Engineer: The target is a DUF4404 family protein from the Bacteroidota/Chlorobiota group: MKNTLQEIKDKLTLENAINEDKKRELLALLEELEGEMGIAGSGDEMRNISSQVKRSTEEVIKEEKDPDLIEKVLGDLKDSVTEFEVSHPKLFEKVNNISAMLASMGI

The starting nanobody, numbered sequentially along the chain, is: QVQLVESGGGLVQAGGSLRLSCAASGSISGAFYMGWYRQAPGKQRELVAAILGSGFIDYADSVKGRFTLSRDNAKNTVYLQMNSLKPEDTAVYYCNVFGDGFYWGQGTQVTVSS

A model of the two together, with the target as the first chain:
């Protein structure tokens, strides 16, 4: 069974409307996050982070974007990792890098 | 709370240059996105350039090769060097920061005459 991050990477790989440099950078950031989540382990918090990354990415890659919704879902993504800033600083950093890339693409 | 102050806009003839600055007046410790958007009257806001915490700089295709984004981390300031300006670059330019929330400046007018 594919995990949530792999599902997102597959969708991005097939996306033709995204600039190739942006797609490549976002895919690289997702692989970095996947590595950090493997170190952090499993749990409801990791599943929530993965779900918020998926939701945020899906809104950003839509042909017709909703910038207000994108700002909201990126806020939710940031909220999902705020408690990990001290305990898992690399995880926090990778989610922030993804959020910044998605913001640049969708708002 | 963060406030953003844009400066450097103005009127310039086509082919000319301008340099925009965006300085944060509060703490943006942990900010992971800083950039510029622009909006012409009656049009949707569009990205011009942004620098991410990863170091990646995202430019709109219409400005690549003409505009250069840079960041002074010590001053919490981003700069947009705009060269070879065209009348179609005319817009209000807004600074944007993504940190503990989204922050927008009030905008600075750039007008490029032919």
């Amino acid at each position: 069974m594919k995990n949530t991050l792999q599902e997102i990477k597959d969708k991005l790989t097939l996306e033709n409307a995204i600039n190739e440099d942006k797609k490549r950078e976002l895919l690289a950031l997702l692989e970095e996050l996947e590595g950090e989540m493997g170190i952090a382990g499993s749990g409801d918090e990791m599943r929530n982070i993965s779900s918020q990354v998926k939701r945020s990415t899906e809104e950003v890659i839509k042909e017709e974007k909703d910038p207000d919704l994108i700002e909201k879902v990126l806020g939710d993504l940031k909220d999902s990792v705020t408690e990990f800033e001290v305990s898992h600083p690399k995880l926090f950093e990778k989610v922030n890098n993804i959020s910044a890339m998605l913001a640049s693409m969708g708002i | 709370q963060v406030q953003l102050v844009e400066s450097g806009g103005g009127l310039v003839q086509a082919g000319g240059s301008l340099r925009l600055s965006c300085a944060a007046s509060g703490s943006i410790s942990g900010a992971f996105y800083m950039g510029w958007y622009r909006q012409a009257p009656g049009k949707q806001r569009e990205l011009v350039a942004a620098i991410l915490g990863s170091g990646f700089i995202d430019y709109a295709d219409s400005v690549k090769g003409r505009f250069t984004l840079s960041r002074d981390n010590a001053k919490n300031t981003v700069y947009l060097q705009m060269n070879s300006l065209k009348p179609e670059d005319t817009a209000v330019y807004y600074c944007n920061v993504f940190g503990d929330g989204f922050y927008w400046g009030q905008g600075t007018q750039v007008t490029v005459s032919s």

Analyst: Structures and binding effects alike come from computed models of the complex, not from measurements.

Engineer: The first design puts proline in place of Tyr33, a CDR1 residue resting against the target's Ala100 and Ser104. What happens?

Analyst: It underperforms in silico, with no reliable binding arrangement. Proline restricts the backbone and lacks an amide hydrogen, which may distort the loop. The starting sequence remains the working design.

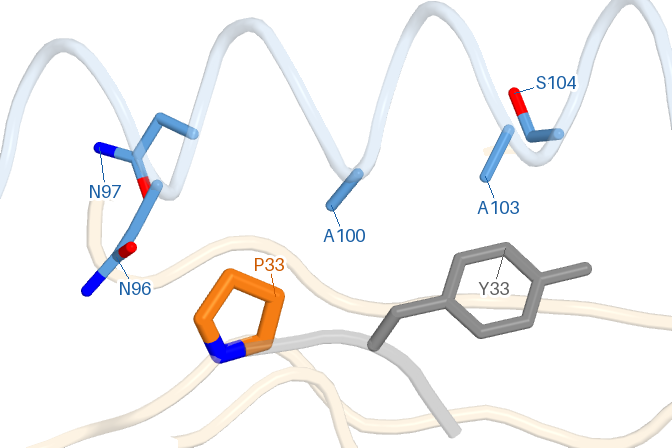
Proline in place of Tyr33 near target Ala100 and Ser104, with the old side chain gray, the new one orange and target residues blue. Here and below, any dashes link polar atoms that lie close in one sampled model; a bond that most other predictions lack is treated as absent in the text.

Engineer: In CDR2, Phe56 lies against the target's Lys22, Glu25 and Met101. What about serine?

Analyst: That is computed to be unfavorable and is dropped. The binder's placement becomes uncertain, perhaps because serine is too small to cover those side chains.

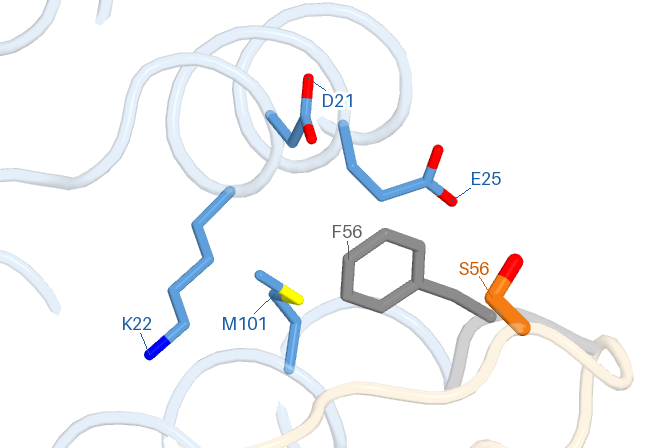
Serine in place of Phe56, overlaid on the earlier pose, with target Lys22, Glu25 and Met101.

Engineer: And arginine in place of Phe56?

Analyst: It comes out about level in silico, so phenylalanine stays. The binder shifts, leaving arginine just grazing target Asn97. Binder Phe32 gains contacts with target Val95, Asn96 and Ser99, while binder Tyr33, Leu52 and Asp58 lose some. Those changes may cancel out.

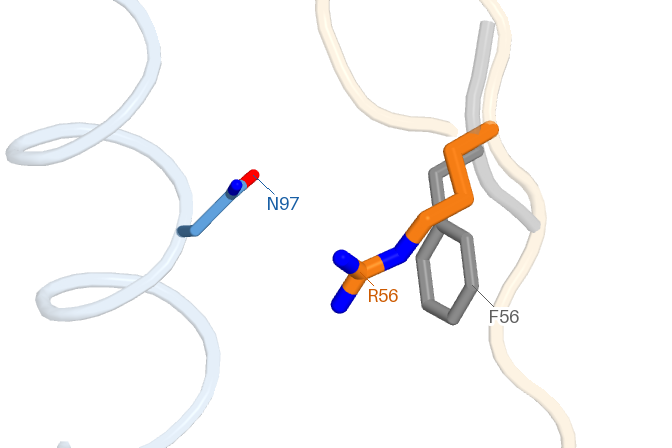
Arginine in place of Phe56 near target Asn97, with the old binder overlaid on the new pose.

Engineer: Asp58 in CDR2 touches target Lys22 and Ser104, forming a salt bridge and a hydrogen bond respectively. How does tyrosine fare?

Analyst: It is predicted to destabilize the complex, and no dependable pose emerges. The ring is probably too bulky for this polar spot. Aspartate stays.

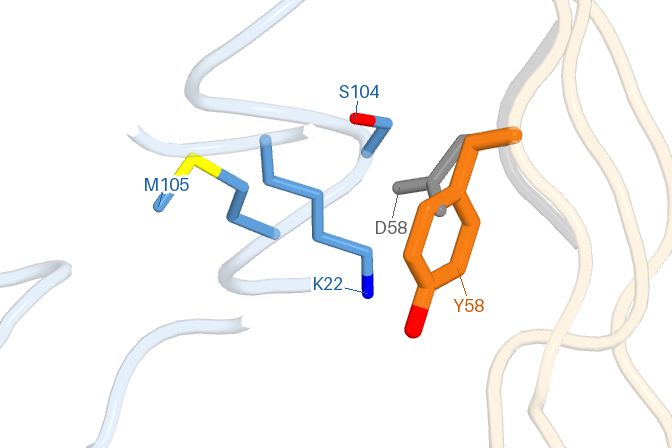
Tyrosine in place of Asp58, overlaid on the earlier pose, with target Lys22, Ser104 and Met105.

Engineer: Next is valine in place of Phe98, which meets target Ser99 from CDR3.

Analyst: The design underperforms in silico and is set aside. Its docking is uncertain, possibly because valine cannot reach the target helix as the ring does.

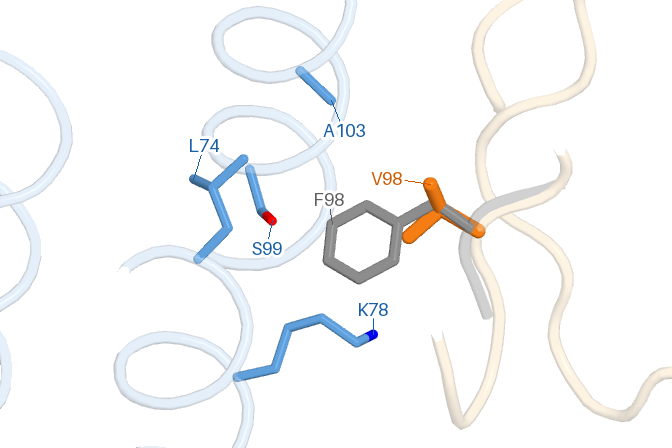
Valine in place of Phe98, with target Leu74, Lys78, Ser99 and Ala103.

Engineer: What about tyrosine in place of Phe56, the ring against target Lys22, Glu25 and Met101?

Analyst: It is computed to be unfavorable, without a trustworthy pose, so phenylalanine remains. The added hydroxyl may fit poorly, though the contacts don't establish why.

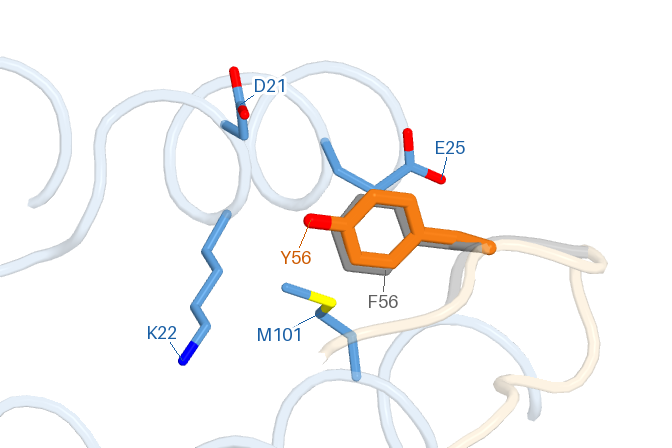
Tyrosine in place of Phe56, overlaid on the earlier pose, with target Lys22, Glu25 and Met101.

Engineer: The binder's Asp100, in CDR3, only brushes target Lys78. What does tryptophan do there?

Analyst: It is predicted to destabilize the complex and isn't kept. The model cannot place the binder with confidence. Adding bulk and removing a negative charge near lysine could both contribute.

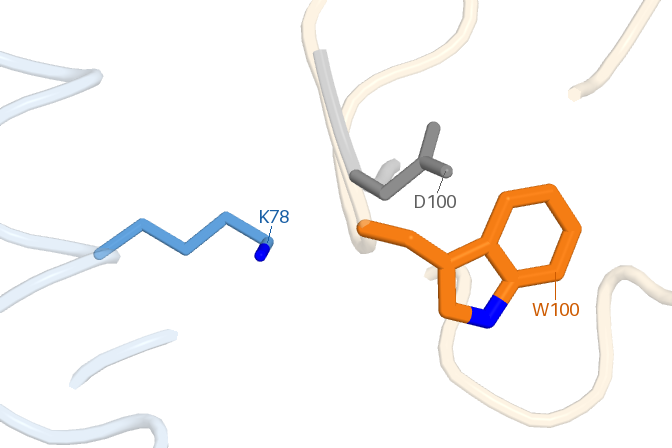
Tryptophan in place of Asp100, beside target Lys78.

Engineer: Now two together: lysine in place of Phe32, which touches target Lys78 and Asn96 from CDR1, and valine in place of Phe98, beside target Ser99.

Analyst: The pair underperforms in silico, leaving the pose unresolved and the working design unchanged. Valine alone already fares poorly, so lysine's share is unclear.

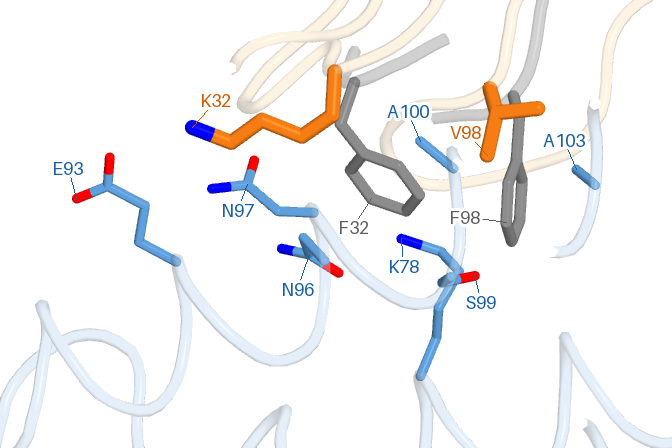
Lysine in place of Phe32 and valine in place of Phe98, with target Lys78, Asn96 and Ser99.

Engineer: Ser54 in CDR2 makes glancing contact with target Glu25 and Asn97. How about threonine?

Analyst: That is computed to be favorable and enters the working design. Threonine settles against Asn97, its extra methyl group probably filling a small gap while the hydroxyl is preserved.

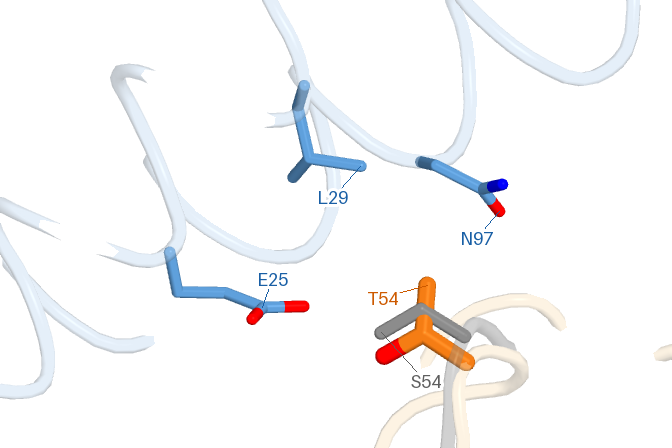
Threonine in place of Ser54, with target Glu25, Leu29 and Asn97.

Engineer: Then comes alanine in place of Tyr33, the ring against target Ala100 and Ser104.

Analyst: It outperforms the working design in silico and is carried forward. Alanine only skims Ala100, so added contact doesn't explain this. It may relieve crowding without constraining the backbone as proline would.

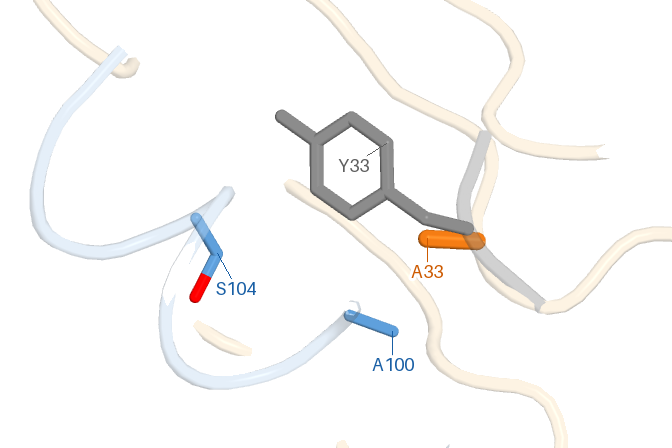
Alanine in place of Tyr33, with target Ala100 and Ser104.

Engineer: Phe32 now touches target Phe92 and Asn96, while Phe102 in CDR3 contacts target Glu71, Leu74, Ala103 and Ile107. What about histidine in place of Phe32 with tryptophan in place of Phe102?

Analyst: Together they are predicted to destabilize the complex severely, and neither is kept. No credible pose appears. Histidine adds polarity and tryptophan may overfill a largely hydrophobic site, but their effects cannot be separated.

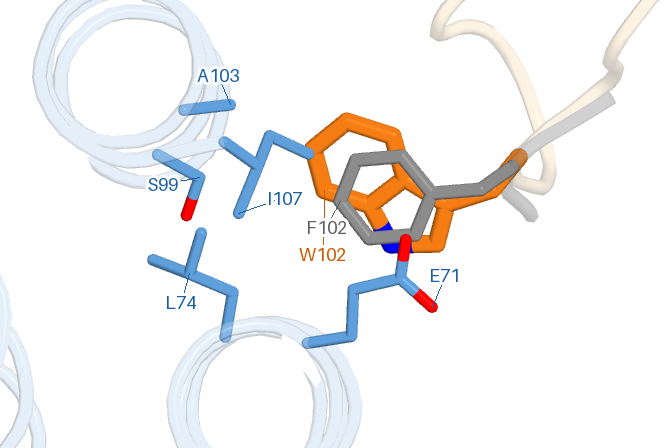
Tryptophan in place of Phe102, with target Glu71, Leu74, Ala103 and Ile107.

Engineer: Phe98 currently lies against target Lys78, Ser99 and Ala100. What if it becomes tryptophan?

Analyst: That is computed to be unfavorable, so phenylalanine stays. Tryptophan also reaches target Leu74 and Ala103, and binder Phe32 gains contact with target Lys78, but the backbone of binder Gly99 loses its hydrogen bond to that lysine. The larger ring may displace the loop. With valine also faring poorly, phenylalanine seems the best-fitting size.

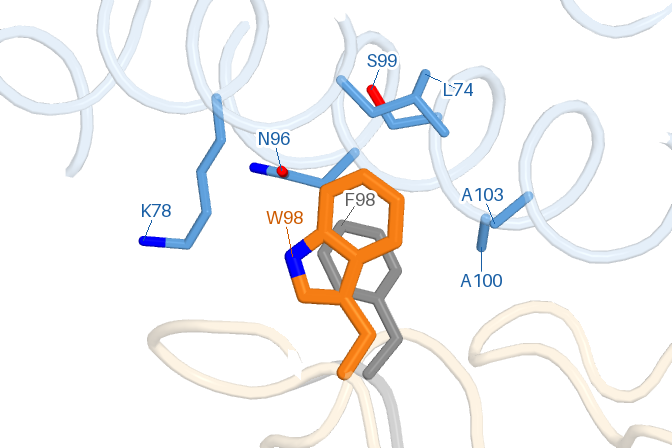
Tryptophan in place of Phe98, with target Leu74, Lys78, Ser99, Ala100 and Ala103.

Engineer: And aspartate in place of Phe32, next to target Phe92 and Asn96?

Analyst: It underperforms by a wide margin in silico and is discarded. Aspartate holds no lasting contact, although binder Phe98 picks up target Leu74 and Ala103. A short, charged side chain probably cannot replace the nonpolar packing.

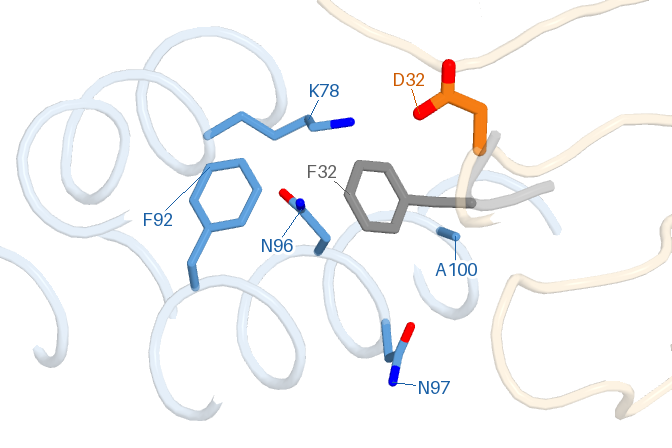
Aspartate in place of Phe32, with target Phe92 and Asn96.

Engineer: Thr54 sits against target Asn97. What happens with serine back in its place?

Analyst: The reversal is computed to be strongly unfavorable, so threonine remains. Serine again only grazes target Glu25 and Asn97, which suggests the methyl group matters with alanine at binder position 33 too.

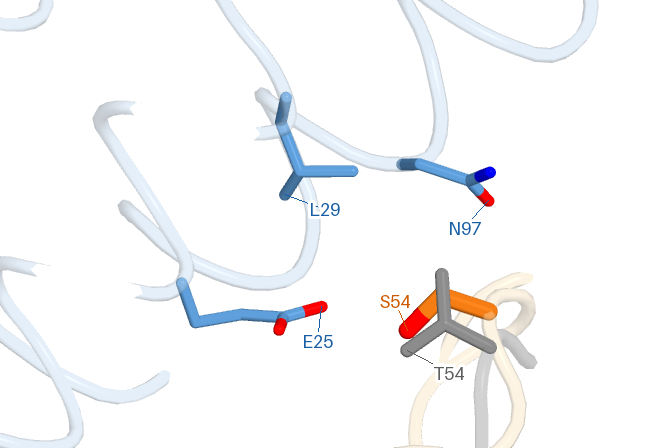
Serine in place of Thr54, with target Glu25, Leu29 and Asn97.

Engineer: Next is asparagine in place of Asp58, which has the salt bridge to target Lys22 and the hydrogen bond to target Ser104.

Analyst: It is predicted to stabilize the complex and joins the working design. Asparagine touches and hydrogen-bonds to both residues. Target Lys78 also switches its backbone partner from binder Gly99 to binder Asp100. Given the tyrosine result, compact size and hydrogen bonding seem more important here than charge.

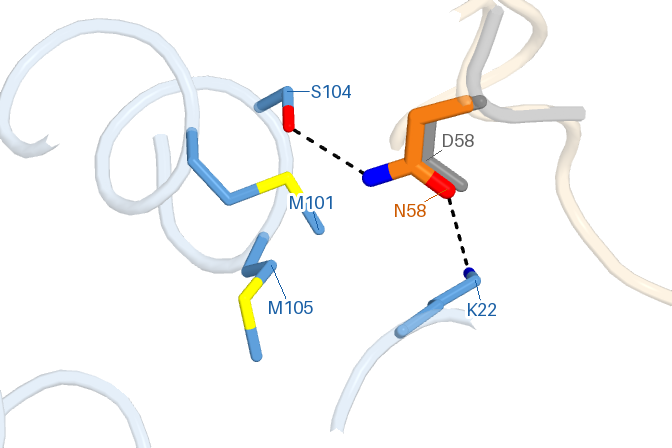
Asparagine in place of Asp58, with target Lys22 and Ser104.

Engineer: What about leucine in place of Phe32, against target Phe92 and Asn96, together with asparagine in place of Gly53, a CDR2 residue with no consistent target contact?

Analyst: The pair outperforms the working design in silico, and both are kept. Leucine retains contact with Asn96, and asparagine hydrogen-bonds to target Asn97. Binder Phe98 gains contact with target Ala103, while binder Asp100 loses its backbone bond to target Lys78. Nonpolar packing plus a new hydrogen bond could explain the gain, but neither substitution can be credited alone.

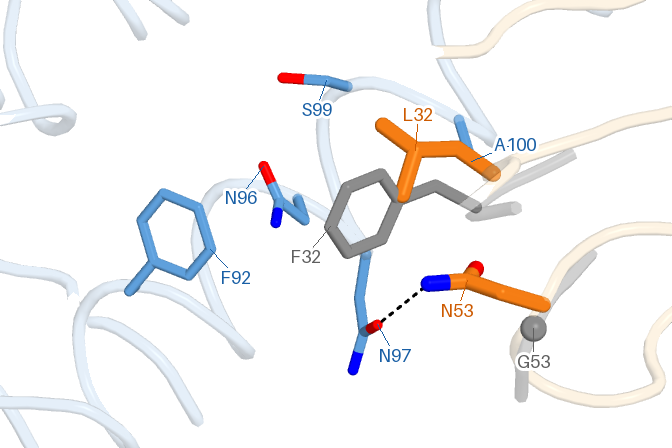
Leucine in place of Phe32 and asparagine in place of Gly53, with target Phe92, Asn96 and Asn97.

Engineer: Tyr59 in CDR2 makes a backbone hydrogen bond to target Lys22. How does valine do?

Analyst: It is computed to be roughly neutral, so tyrosine stays. Valine has only fleeting contact with Lys22, while binder Ala33 and Phe98 gain contacts with target Ala100 and Lys78 respectively, perhaps compensating.

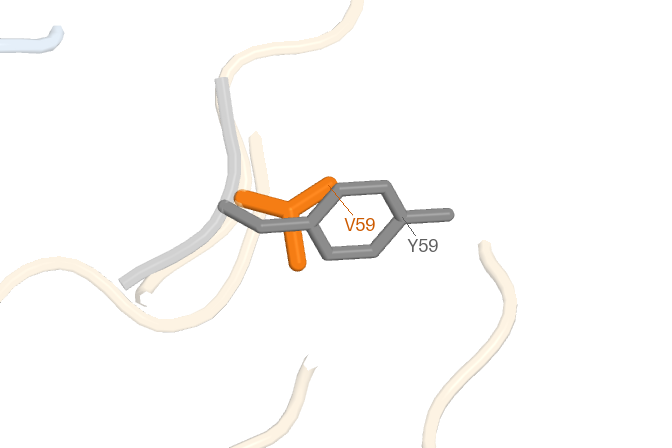
Valine in place of Tyr59, with no target residue close enough to draw.

Engineer: Which design comes out best overall?

Analyst: The one carrying Leu32, Ala33, Asn53, Thr54 and Asn58. It far outperforms the start in silico and has a confidently predicted interface: QVQLVESGGGLVQAGGSLRLSCAASGSISGALAMGWYRQAPGKQRELVAAILNTGFINYADSVKGRFTLSRDNAKNTVYLQMNSLKPEDTAVYYCNVFGDGFYWGQGTQVTVSS

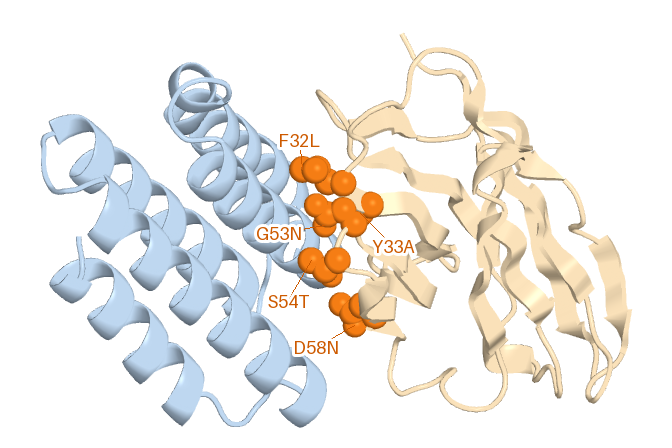
The whole final complex, with the target pale blue, the binder pale orange and side chains that differ from the start as orange spheres.

Engineer: So what does this target want from a binder?

Analyst: The predictions favor nonpolar side chains of moderate size against its helices. Binder Phe98 covers target Ser99, Ala100 and Ala103, and binder Phe102 meets target Glu71, Leu74, Ala103 and Ile107. Binder Leu52 and Phe56 share target Met101, binder Leu32 rests on target Asn96, and small alanine suits binder position 33.

They also favor compact, neutral polar residues in CDR2: Asn53 and Thr54 at target Asn97, and Asn58 bridging target Lys22 and Ser104. The framework contributes in the model too, though no substitution tests it. Its Tyr37, Arg45 and Trp104 gather around target Ile107, while its Asp61 and Lys64 engage target Asn19 and Asp21.

On the binder, the predictions argue against aspartate at 32, proline at 33, serine at 54, serine or tyrosine at 56, large rings at 58 or 100, and either valine or tryptophan at 98. Closely fitting side chains appear to count for more than extra bulk.